# Recognizing a helical surface of mixed polarity

Helices that expose hydrophobic side chains among charged ones pose a double problem: a binder must cover the nonpolar surface while leaving the neighboring charges with water or a suitable partner. A bacterial DUF4351 domain-containing protein presented such a site to an antibody Fv. The structures, and the effect of every sequence change, were inferred by computation rather than measured.

Target sequence: MRYVTSVERIGYARGHQEGLAEGWRVEAVALVRKLLQRRVGMLPPVLDQRLEALSVDEFEALSEALLDFSALGDLEQWLAQP

Starting Fv: VH: QVQLQESGPGLVKPSETLSLTCTVSGGSISNVLEFWGWIRQPPGKGLEWIGSILYTGDTFYNPSLKSRVTISVDTSKNQFSLKMNSMTAADTAVYYCARALFYKVEEVGYYVGVLFDYWGQGTLVTVSS VL: QSALTQPPSVSGAPGQRVAISCTGSSANIGAGYYVHWYQQLPRTAPKLLIYGGIYRPSGVPDRFSGSQSGTSASLVITGLQPEDEADYFCQSFDSSTPQYVFGTGTKVTVL

In silico complex, binder last:
């Protein structure tokens, strides 16, 4: 078991990262929403809500895939994949 | 290494349109999550983001300037451009182009948002009769 | 009137510590958006100095450090050097407008 000083420094770094982790999602979702809306139009609330739950991997994959979207169905189909 | 260079006239008459071009070298402009931005700085004052563009043509504008700003991209020339209508003396500033990168910190595996990591040298644009 | 407010100037003697605040709101820093810092030496373009609130790009000395909490952020320079005399700007995203915003800027003077 590491002593308090080392744990506190590790905990501070983790706490800083975790406290700011929500910021990446909010900015990423805003970006993806804007790019999607220009390609498929206004998003229904249920799909818009689904964007709020994107993982890092999903964000990266969607950012590549959305460039080829032309209709809302393309987004729906993409989101339905496992 | 990515480098950016602004080009365009240094003097613009009131009510006319500013037209600037940024040439990107040492890297491709055609990358997802790499946006290409314009930022201005009036002499002795702070920085103001004007807008950014993705290589696909998707634009993002400062709402206060949107009505008179157009940003465009020419991927075949690895360039992007700024047009700003209805210039006034208040628009006198150094204009920078910059890469607006949506950046992932590899050590921790998550994004820290958009930052401006490469800047051109800037070009002074004076609005005068 | 930027959404991110900084003191207009700070000063210190060589070797001293100076701190620059960046005060935002619940629409930007307080919503969890990261803060980035830029150094602008006289008559030059800004250069990225700190990103993601706490990280240094390669080549930035470790006497520069950042932190971010609540609705504000801070840039600290320890061991102040004459070459640190420059303007410093914070930058983040403001969701209420929406737009990318730079702080009002702080001139660091080395005495």
């Amino acid at each position: 078991m590491r002593y308090v000083t080392s744990v506190e420094r590790i905990g501070y770094a983790r706490g800083h990262q975790e406290g700011l982790a929500e910021g990446w999602r909010v900015e990423a979702v805003a970006l993806v929403r804007k790019l999607l809306q220009r390609r498929v139009g206004m998003l229904p609330p249920v799909l818009d809500q689904r964007l709020e739950a994107l993982s890092v991997d999903e964000f990266e994959a969607l950012s590549e895939a959305l460039l080829d979207f032309s209709a809302l169905g393309d987004l729906e189909q993409w989101l339905a994949q496992p | 290494q990515v480098q950016l260079q602004e080009s365009g006239p240094g003097l613009v008459k009131p009510s006319e349109t500013l037209s600037l071009t940024c040439t990107v070298s040492g890297g491709s402009i055609s990358n997802v999550l790499e946006f290409w931005g314009w930022i201005r700085q009036p002499p002795g004052k702070g920085l103001e983001w004007i807008g950014s563009i993705l290589y696909t043509g998707d634009t993002f504008y400062n709402p206060s300037l949107k009505s008179r700003v157009t940003i465009s991209v020419d991927t075949s020339k690895n360039q992007f451009s700024l047009k700003m209508n209805s210039m006034t003396a208040a628009d006198t500033a150094v204009y920078y182009c910059a890469r607006a990168l949506f950046y992932k910190v590899e050590e921790v595996g998550y994004y820290v948002g958009v930052l401006f990591d490469y800047w051109g040298q800037g070009t002074l644009v004076t609005v005068s009769s | 009137q930027s959404a991110l407010t900084q003191p207009p100037s700070v000063s210190g003697a060589p070797g001293q510590r100076v701190a620059i605040s960046c005060t935002g709101s619940s629409a930007n820093i307080g919503a969890g958006y990261y803060v980035h810092w830029y150094q602008q030496l006289p008559r030059t373009a800004p250069k990225l100095l700190i990103y993601g609130g706490i990280y240094r790009p390669s080549g930035v000395p470790d006497r520069f450090s950042g932190s971010q909490s609540g609705t504000s952020a801070s840039l600290v320079i320890t061991g102040l050097q004459p070459e640190d005399e420059a303007d410093y700007f914070c930058q983040s995203f403001d969701s209420s407008t929406p737009q990318y915003v730079f702080g009002t800027g702080t001139k660091v003077t080395v005495l």

Numbering runs sequentially along each chain. Antibody residues are labeled heavy-chain or light-chain, and all others belong to the target. Each trial modified the incumbent, the best design so far.

## The light-chain edge and the nonpolar face

Trial 1 combined light-chain Y33H and Y34F, and the variant won by a wide margin on predicted affinity. In CDR-L1, the histidine kept the tyrosine's contacts with target Val26 and Glu27 and added a hydrogen bond to the backbone of Gly23, where the absence of a side chain allows close approach. The phenylalanine gave up Trp24 and a hydrogen bond to the Leu20 backbone, lying instead against His16, Gln17 and Leu20. Both substitutions were carried forward, their separate contributions unknown.

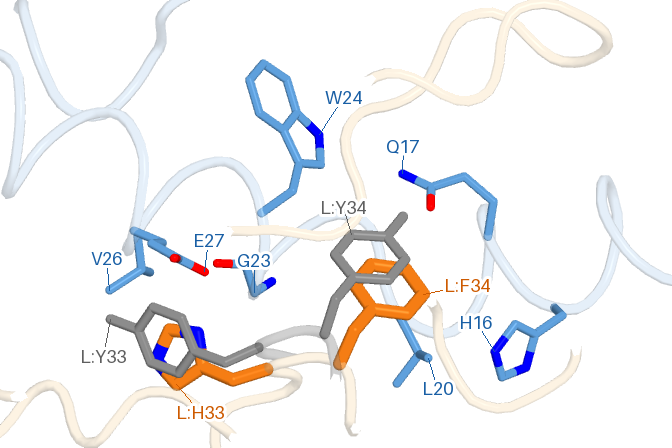
Light-chain Y33H and Y34F near target Leu20, Gly23 and Val26, with old side chains gray, new ones orange and target residues blue. Here and below, any dashes link polar atoms that lie close in one sampled model; a bond that most other predictions lack is treated as absent in the text.

In trial 2, heavy-chain L33I and F60D with light-chain R56G were predicted to be highly detrimental to binding. The variant could not be placed reliably on the target. Heavy-chain Phe60 had covered Leu31, Lys34 and Leu35, and putting a carboxylate against the leucines was a plausible cause, although heavy-chain Leu33, which had touched Phe59, changed too.

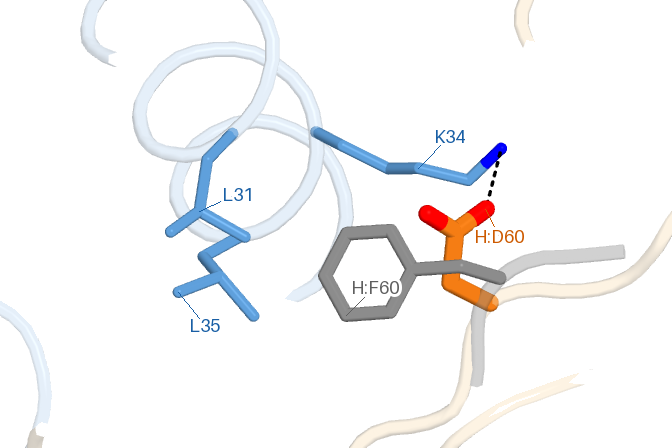
Heavy-chain F60D with target Leu31, Lys34 and Leu35.

With heavy-chain V32W and V108Y, in trial 3, the binder was expected to hold the target about as firmly as before. The tryptophan extended a contact with Ser63 to Leu35 and Leu67 and hydrogen-bonded to the serine, while the tyrosine lay on Ile10 and Ala13. The extra contact brought no evident return, and neither substitution was kept.

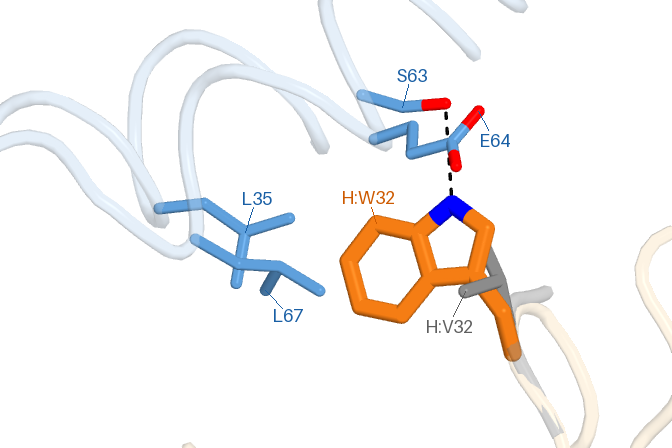
Heavy-chain V32W with target Leu35, Ser63 and Leu67.

## The rim of the interface

Trial 4 tested heavy-chain V108T and Y110E with light-chain G32A and P98E, and the computed verdict was a gain. Light-chain Glu98 formed a salt bridge with Lys34, where proline had made no lasting contact. Heavy-chain Thr108 and light-chain Ala32 settled against Ala13 and Leu20, respectively, and heavy-chain Glu110 stayed on Gln17. Charge pairing offered an attractive explanation, but was not tested alone. All four substitutions entered the incumbent.

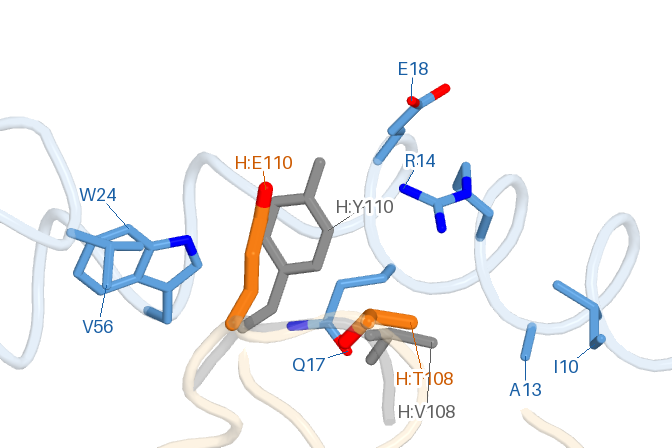
Heavy-chain Y110E and V108T with target residues including Ala13 and Gln17.

Trial 5 introduced heavy-chain I29M and light-chain A32G and G53S, and the variant beat the incumbent on predicted affinity. The contacts did not explain why. The methionine made no stable contact, the serine only grazed His16, and the restored glycine loosened the contact with Leu20; several light-chain contacts with His16 also disappeared. This variant became the incumbent.

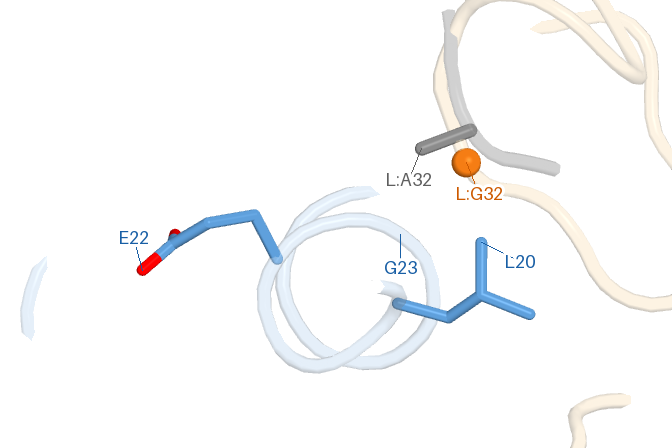
Light-chain A32G with target Leu20, Glu22 and Gly23.

## CDR-H3 at target Trp24 and Glu60

Applied in trial 6, heavy-chain Y111R and light-chain F34N were predicted to be detrimental to binding. Heavy-chain Tyr111 had lain against Trp24, Val56, Phe59 and Glu60, hydrogen-bonding to the last. In a shifted pose, arginine kept Trp24 and paired with Glu60, but heavy-chain Lys104 lost its own bridge to that glutamate. The asparagine only skimmed Leu20. Nonpolar packing had apparently been spent merely to exchange one salt bridge for another.

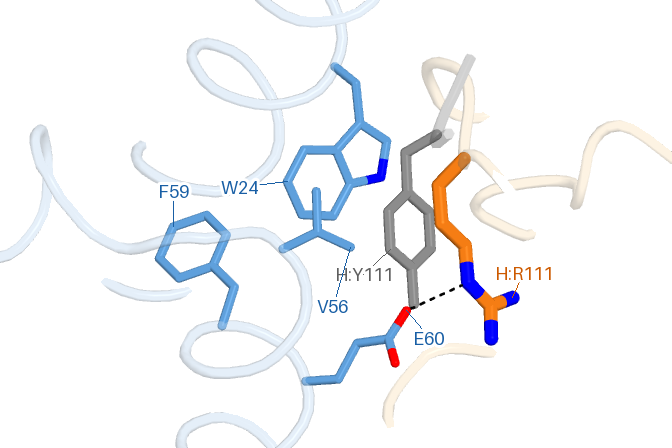
Heavy-chain Y111R with target Trp24, Val56, Phe59 and Glu60.

With heavy-chain E107W, T108I and Y111H, in trial 7, the modelled binder held the target far less firmly. Histidine preserved the hydrogen bond to Glu60 but no longer reached Val56, and the pose moved. Neither new hydrophobic residue found a steady partner. The tyrosine's reach may therefore have mattered as well as its hydroxyl.

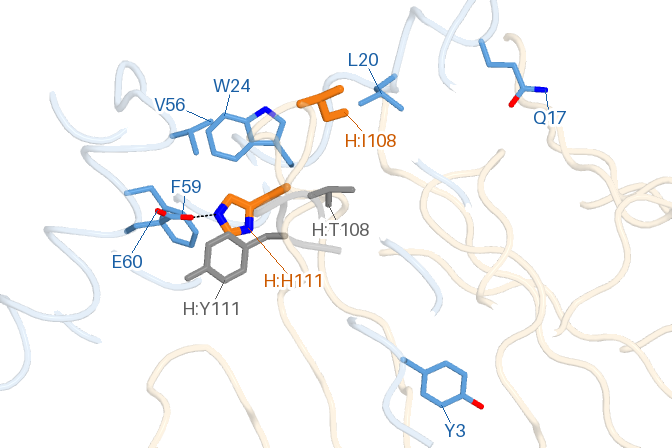
Heavy-chain Y111H and T108I with target residues including Trp24, Val56 and Glu60.

## CDR-H2 at the basic patch

Trial 8 brought together heavy-chain L54Y, D58Y and T59D and light-chain G52A; the predicted result was a large loss. Heavy-chain Asp58 had bridged both Arg38 and Arg39, whereas its replacement simply rested on Lys34, Leu35 and Arg38. Heavy-chain Asp59 paired with Arg38 alone, and the other substitutions changed their contacts little. A carboxylate moved one position along seemed a poor replacement for one serving both arginines.

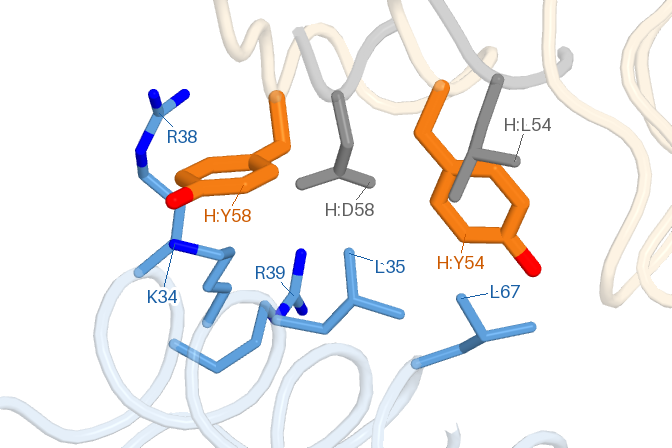
Heavy-chain D58Y and L54Y with target Leu35, Arg38 and Arg39.

In trial 9, the variant bearing heavy-chain D58Q, T59D and K104Y lost heavily to the incumbent on predicted affinity. No dependable pose emerged. The substitutions removed the charges that had paired with Arg38, Arg39 and Glu60, which probably weakened separate parts of the interface at once.

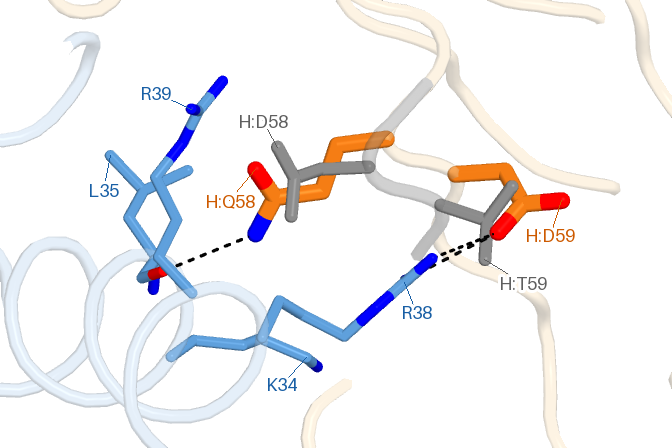
Heavy-chain D58Q and T59D with target Lys34, Leu35, Arg38 and Arg39.

## The center, around target Ala28 and Phe59

In trial 10, heavy-chain F102I and E110M with light-chain I54V were predicted to impair binding severely. Heavy-chain Phe102 had spanned Glu27, Ala28 and Phe59, but isoleucine touched Leu31 instead. The methionine added Ala21 and Trp24, the valine lost Ala13, and light-chain His33 lost its bond to Gly23. A branched side chain may have fitted poorly where the small alanine left room for a flat ring.

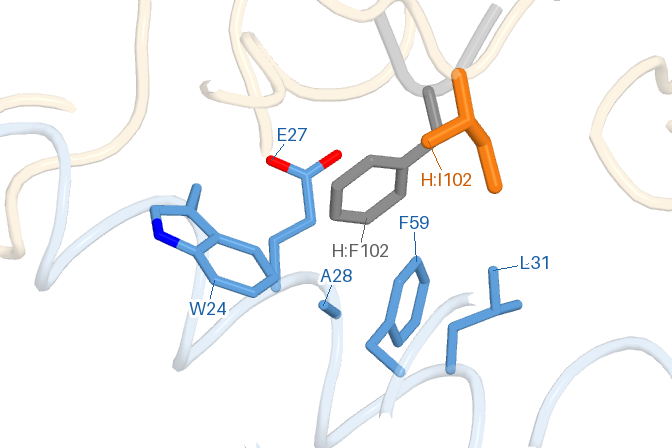
Heavy-chain F102I with target Glu27, Ala28, Leu31 and Phe59.

With heavy-chain F102L and light-chain Y55F and F93L, in trial 11, the binder's computed hold was much weaker. Heavy-chain Leu102 retained Ala28 and Phe59 but not Glu27, which light-chain Leu93 still touched. Removing the hydroxyl of light-chain Tyr55 abolished a hydrogen bond to Gln17. The pose shifted and the bond to Gly23 vanished again, so several losses could have contributed.

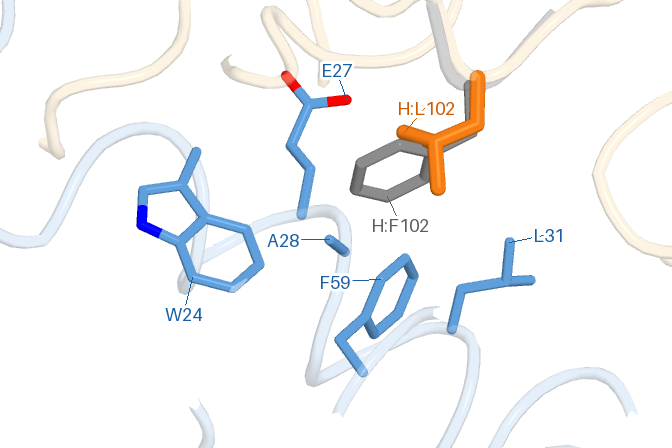
Heavy-chain F102L with target Glu27, Ala28 and Phe59.

Trial 12 paired heavy-chain L101I with light-chain D94E, and the computed verdict was neutral. Neither position engaged the target consistently before or after these conservative changes. The incumbent stayed.

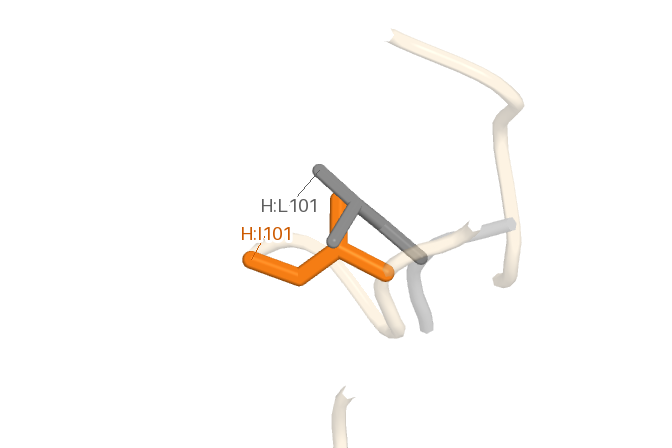
Heavy-chain L101I, with no target residue near enough to draw.

## The heavy-chain flanks

The trial 13 variant, with heavy-chain Y55D and Y111T and light-chain R56G, fell far behind on predicted affinity. Its placement was uncertain. The glycine removed a positive charge near target Arg9, but any relief was outweighed, perhaps because threonine was too short to replace heavy-chain Tyr111 across Trp24, Val56, Phe59 and Glu60.

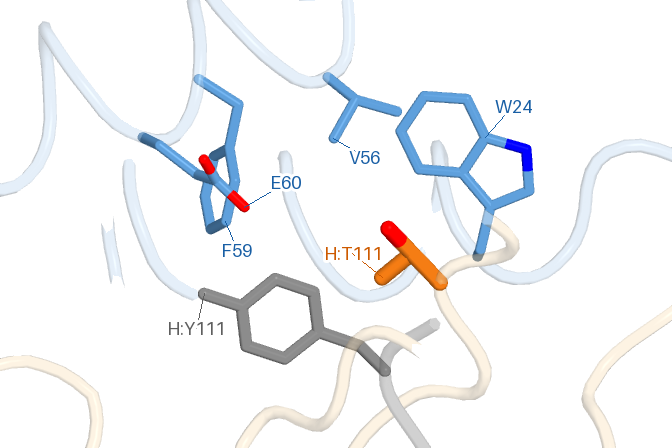
Heavy-chain Y111T with target Trp24, Val56, Phe59 and Glu60.

Applied in trial 14, heavy-chain D58W and K104N were predicted to be very harmful to binding. Tryptophan spread over Leu35, Arg38, Arg39 and Leu66 without replacing the aspartate's salt bridges, and asparagine scarcely reached Glu60, the lysine's former partner. Heavy-chain Leu54 and Phe60 also lost contact with Leu35 and Leu31, respectively. Bulk appeared unable to stand in for complementary charge.

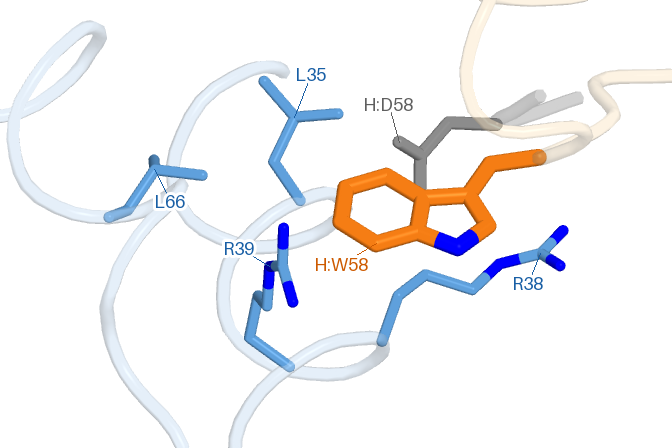
Heavy-chain D58W with target Leu35, Arg38, Arg39 and Leu66.

## The light chain at target Gly23 and Glu27

With heavy-chain F35L and Y111R and light-chain H33Y and F93V, in trial 15, the binder was expected to hold far less firmly. No trustworthy arrangement was found. Rings that had met Leu31, the Trp24 patch and Glu27 were removed along with the histidine bonded to Gly23, so no single cause could be assigned.

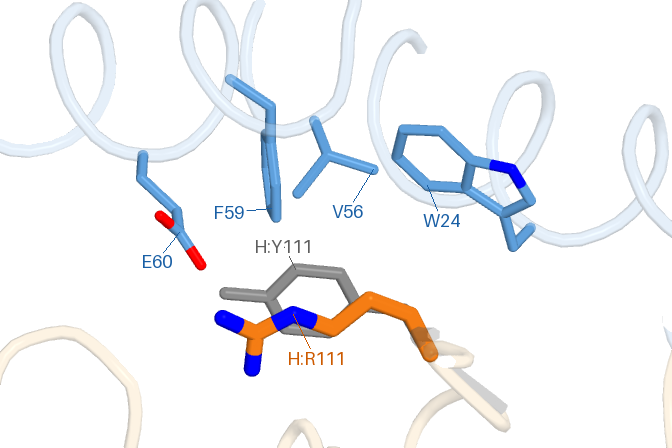
Heavy-chain Y111R, laid onto the earlier design's pose, with target Trp24, Val56, Phe59 and Glu60.

Trial 16 tested heavy-chain V112L with light-chain H33F and F93D, and the prediction was a large loss. Phenylalanine touched Val26, Glu27 and Ala30 but could not reproduce the histidine's hydrogen bond. The aspartate gained a bridge to Lys34 while sitting close to Glu27, a likely source of repulsion. The leucine made little contact, and in the shifted pose the heavy chain lost some packing on Leu35, Phe59 and Ser63.

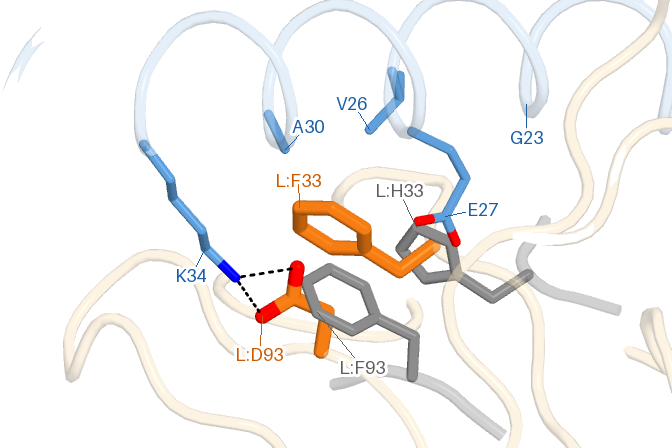
Light-chain H33F and F93D with target Gly23, Val26, Glu27 and Lys34.

In trial 17, the variant with heavy-chain V105N and light-chain H33K lost on predicted affinity. Lysine still lay against Gly23 and Val26, but the backbone hydrogen bond was absent and the pose moved. Since the heavy-chain position had no steady contact in either form, losing the histidine was the likelier cause.

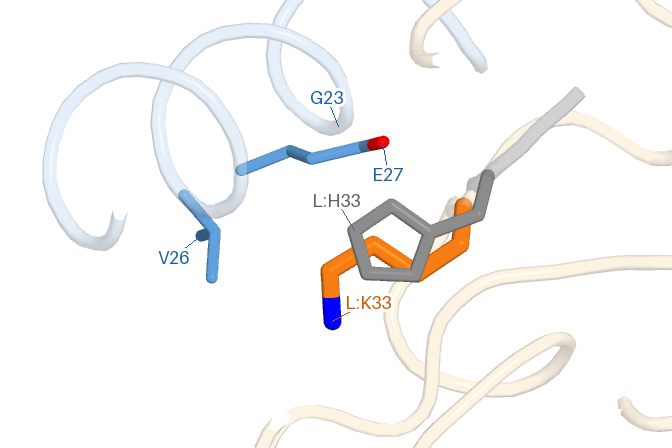
Light-chain H33K with target Gly23, Val26 and Glu27.

## The interface as a whole

The best design was the product of trial 5, which had a confidently modelled interface and was predicted to bind far better than the starting Fv. It carried heavy-chain I29M, V108T and Y110E and light-chain Y33H, Y34F, G53S and P98E.

Final Fv: VH: QVQLQESGPGLVKPSETLSLTCTVSGGSMSNVLEFWGWIRQPPGKGLEWIGSILYTGDTFYNPSLKSRVTISVDTSKNQFSLKMNSMTAADTAVYYCARALFYKVEETGEYVGVLFDYWGQGTLVTVSS VL: QSALTQPPSVSGAPGQRVAISCTGSSANIGAGHFVHWYQQLPRTAPKLLIYGSIYRPSGVPDRFSGSQSGTSASLVITGLQPEDEADYFCQSFDSSTEQYVFGTGTKVTVL

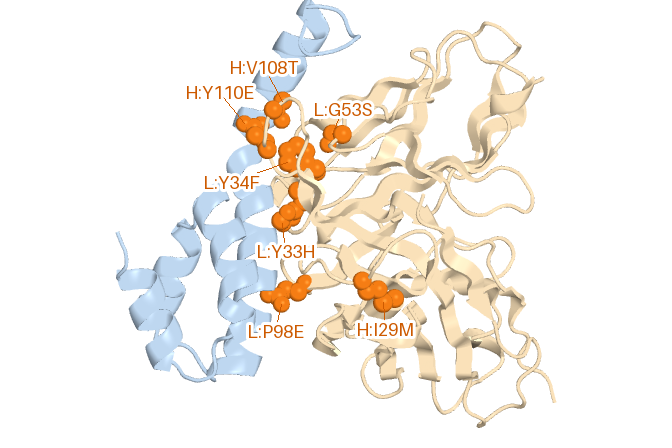
The final complex, with the target pale blue, the binder pale orange and side chains that differ from the start as orange spheres.

Because substitutions always came in groups, the preferences of individual positions remained inferences. The predictions favored an aromatic core: heavy-chain Phe102 over Ala28 and Phe59, heavy-chain Tyr111 across the Trp24 patch with a hydrogen bond to Glu60, and heavy-chain Phe60 on Leu31 and Leu35. Around it they favored matched charges, with heavy-chain Asp58 at Arg38 and Arg39, heavy-chain Lys104 at Glu60 and, more tentatively, light-chain Glu98 at Lys34. At the light-chain edge they favored light-chain His33, a compact ring able to bond to the Gly23 backbone, together with nonpolar light-chain Phe34 on Leu20.

The predictions argued against replacing the core rings with smaller or charged side chains, trading salt bridges for bulk, or placing an acid beside Glu27. Added contact alone did not reliably help; the favored binder kept the nonpolar surface covered while supplying partners for the polar groups around it.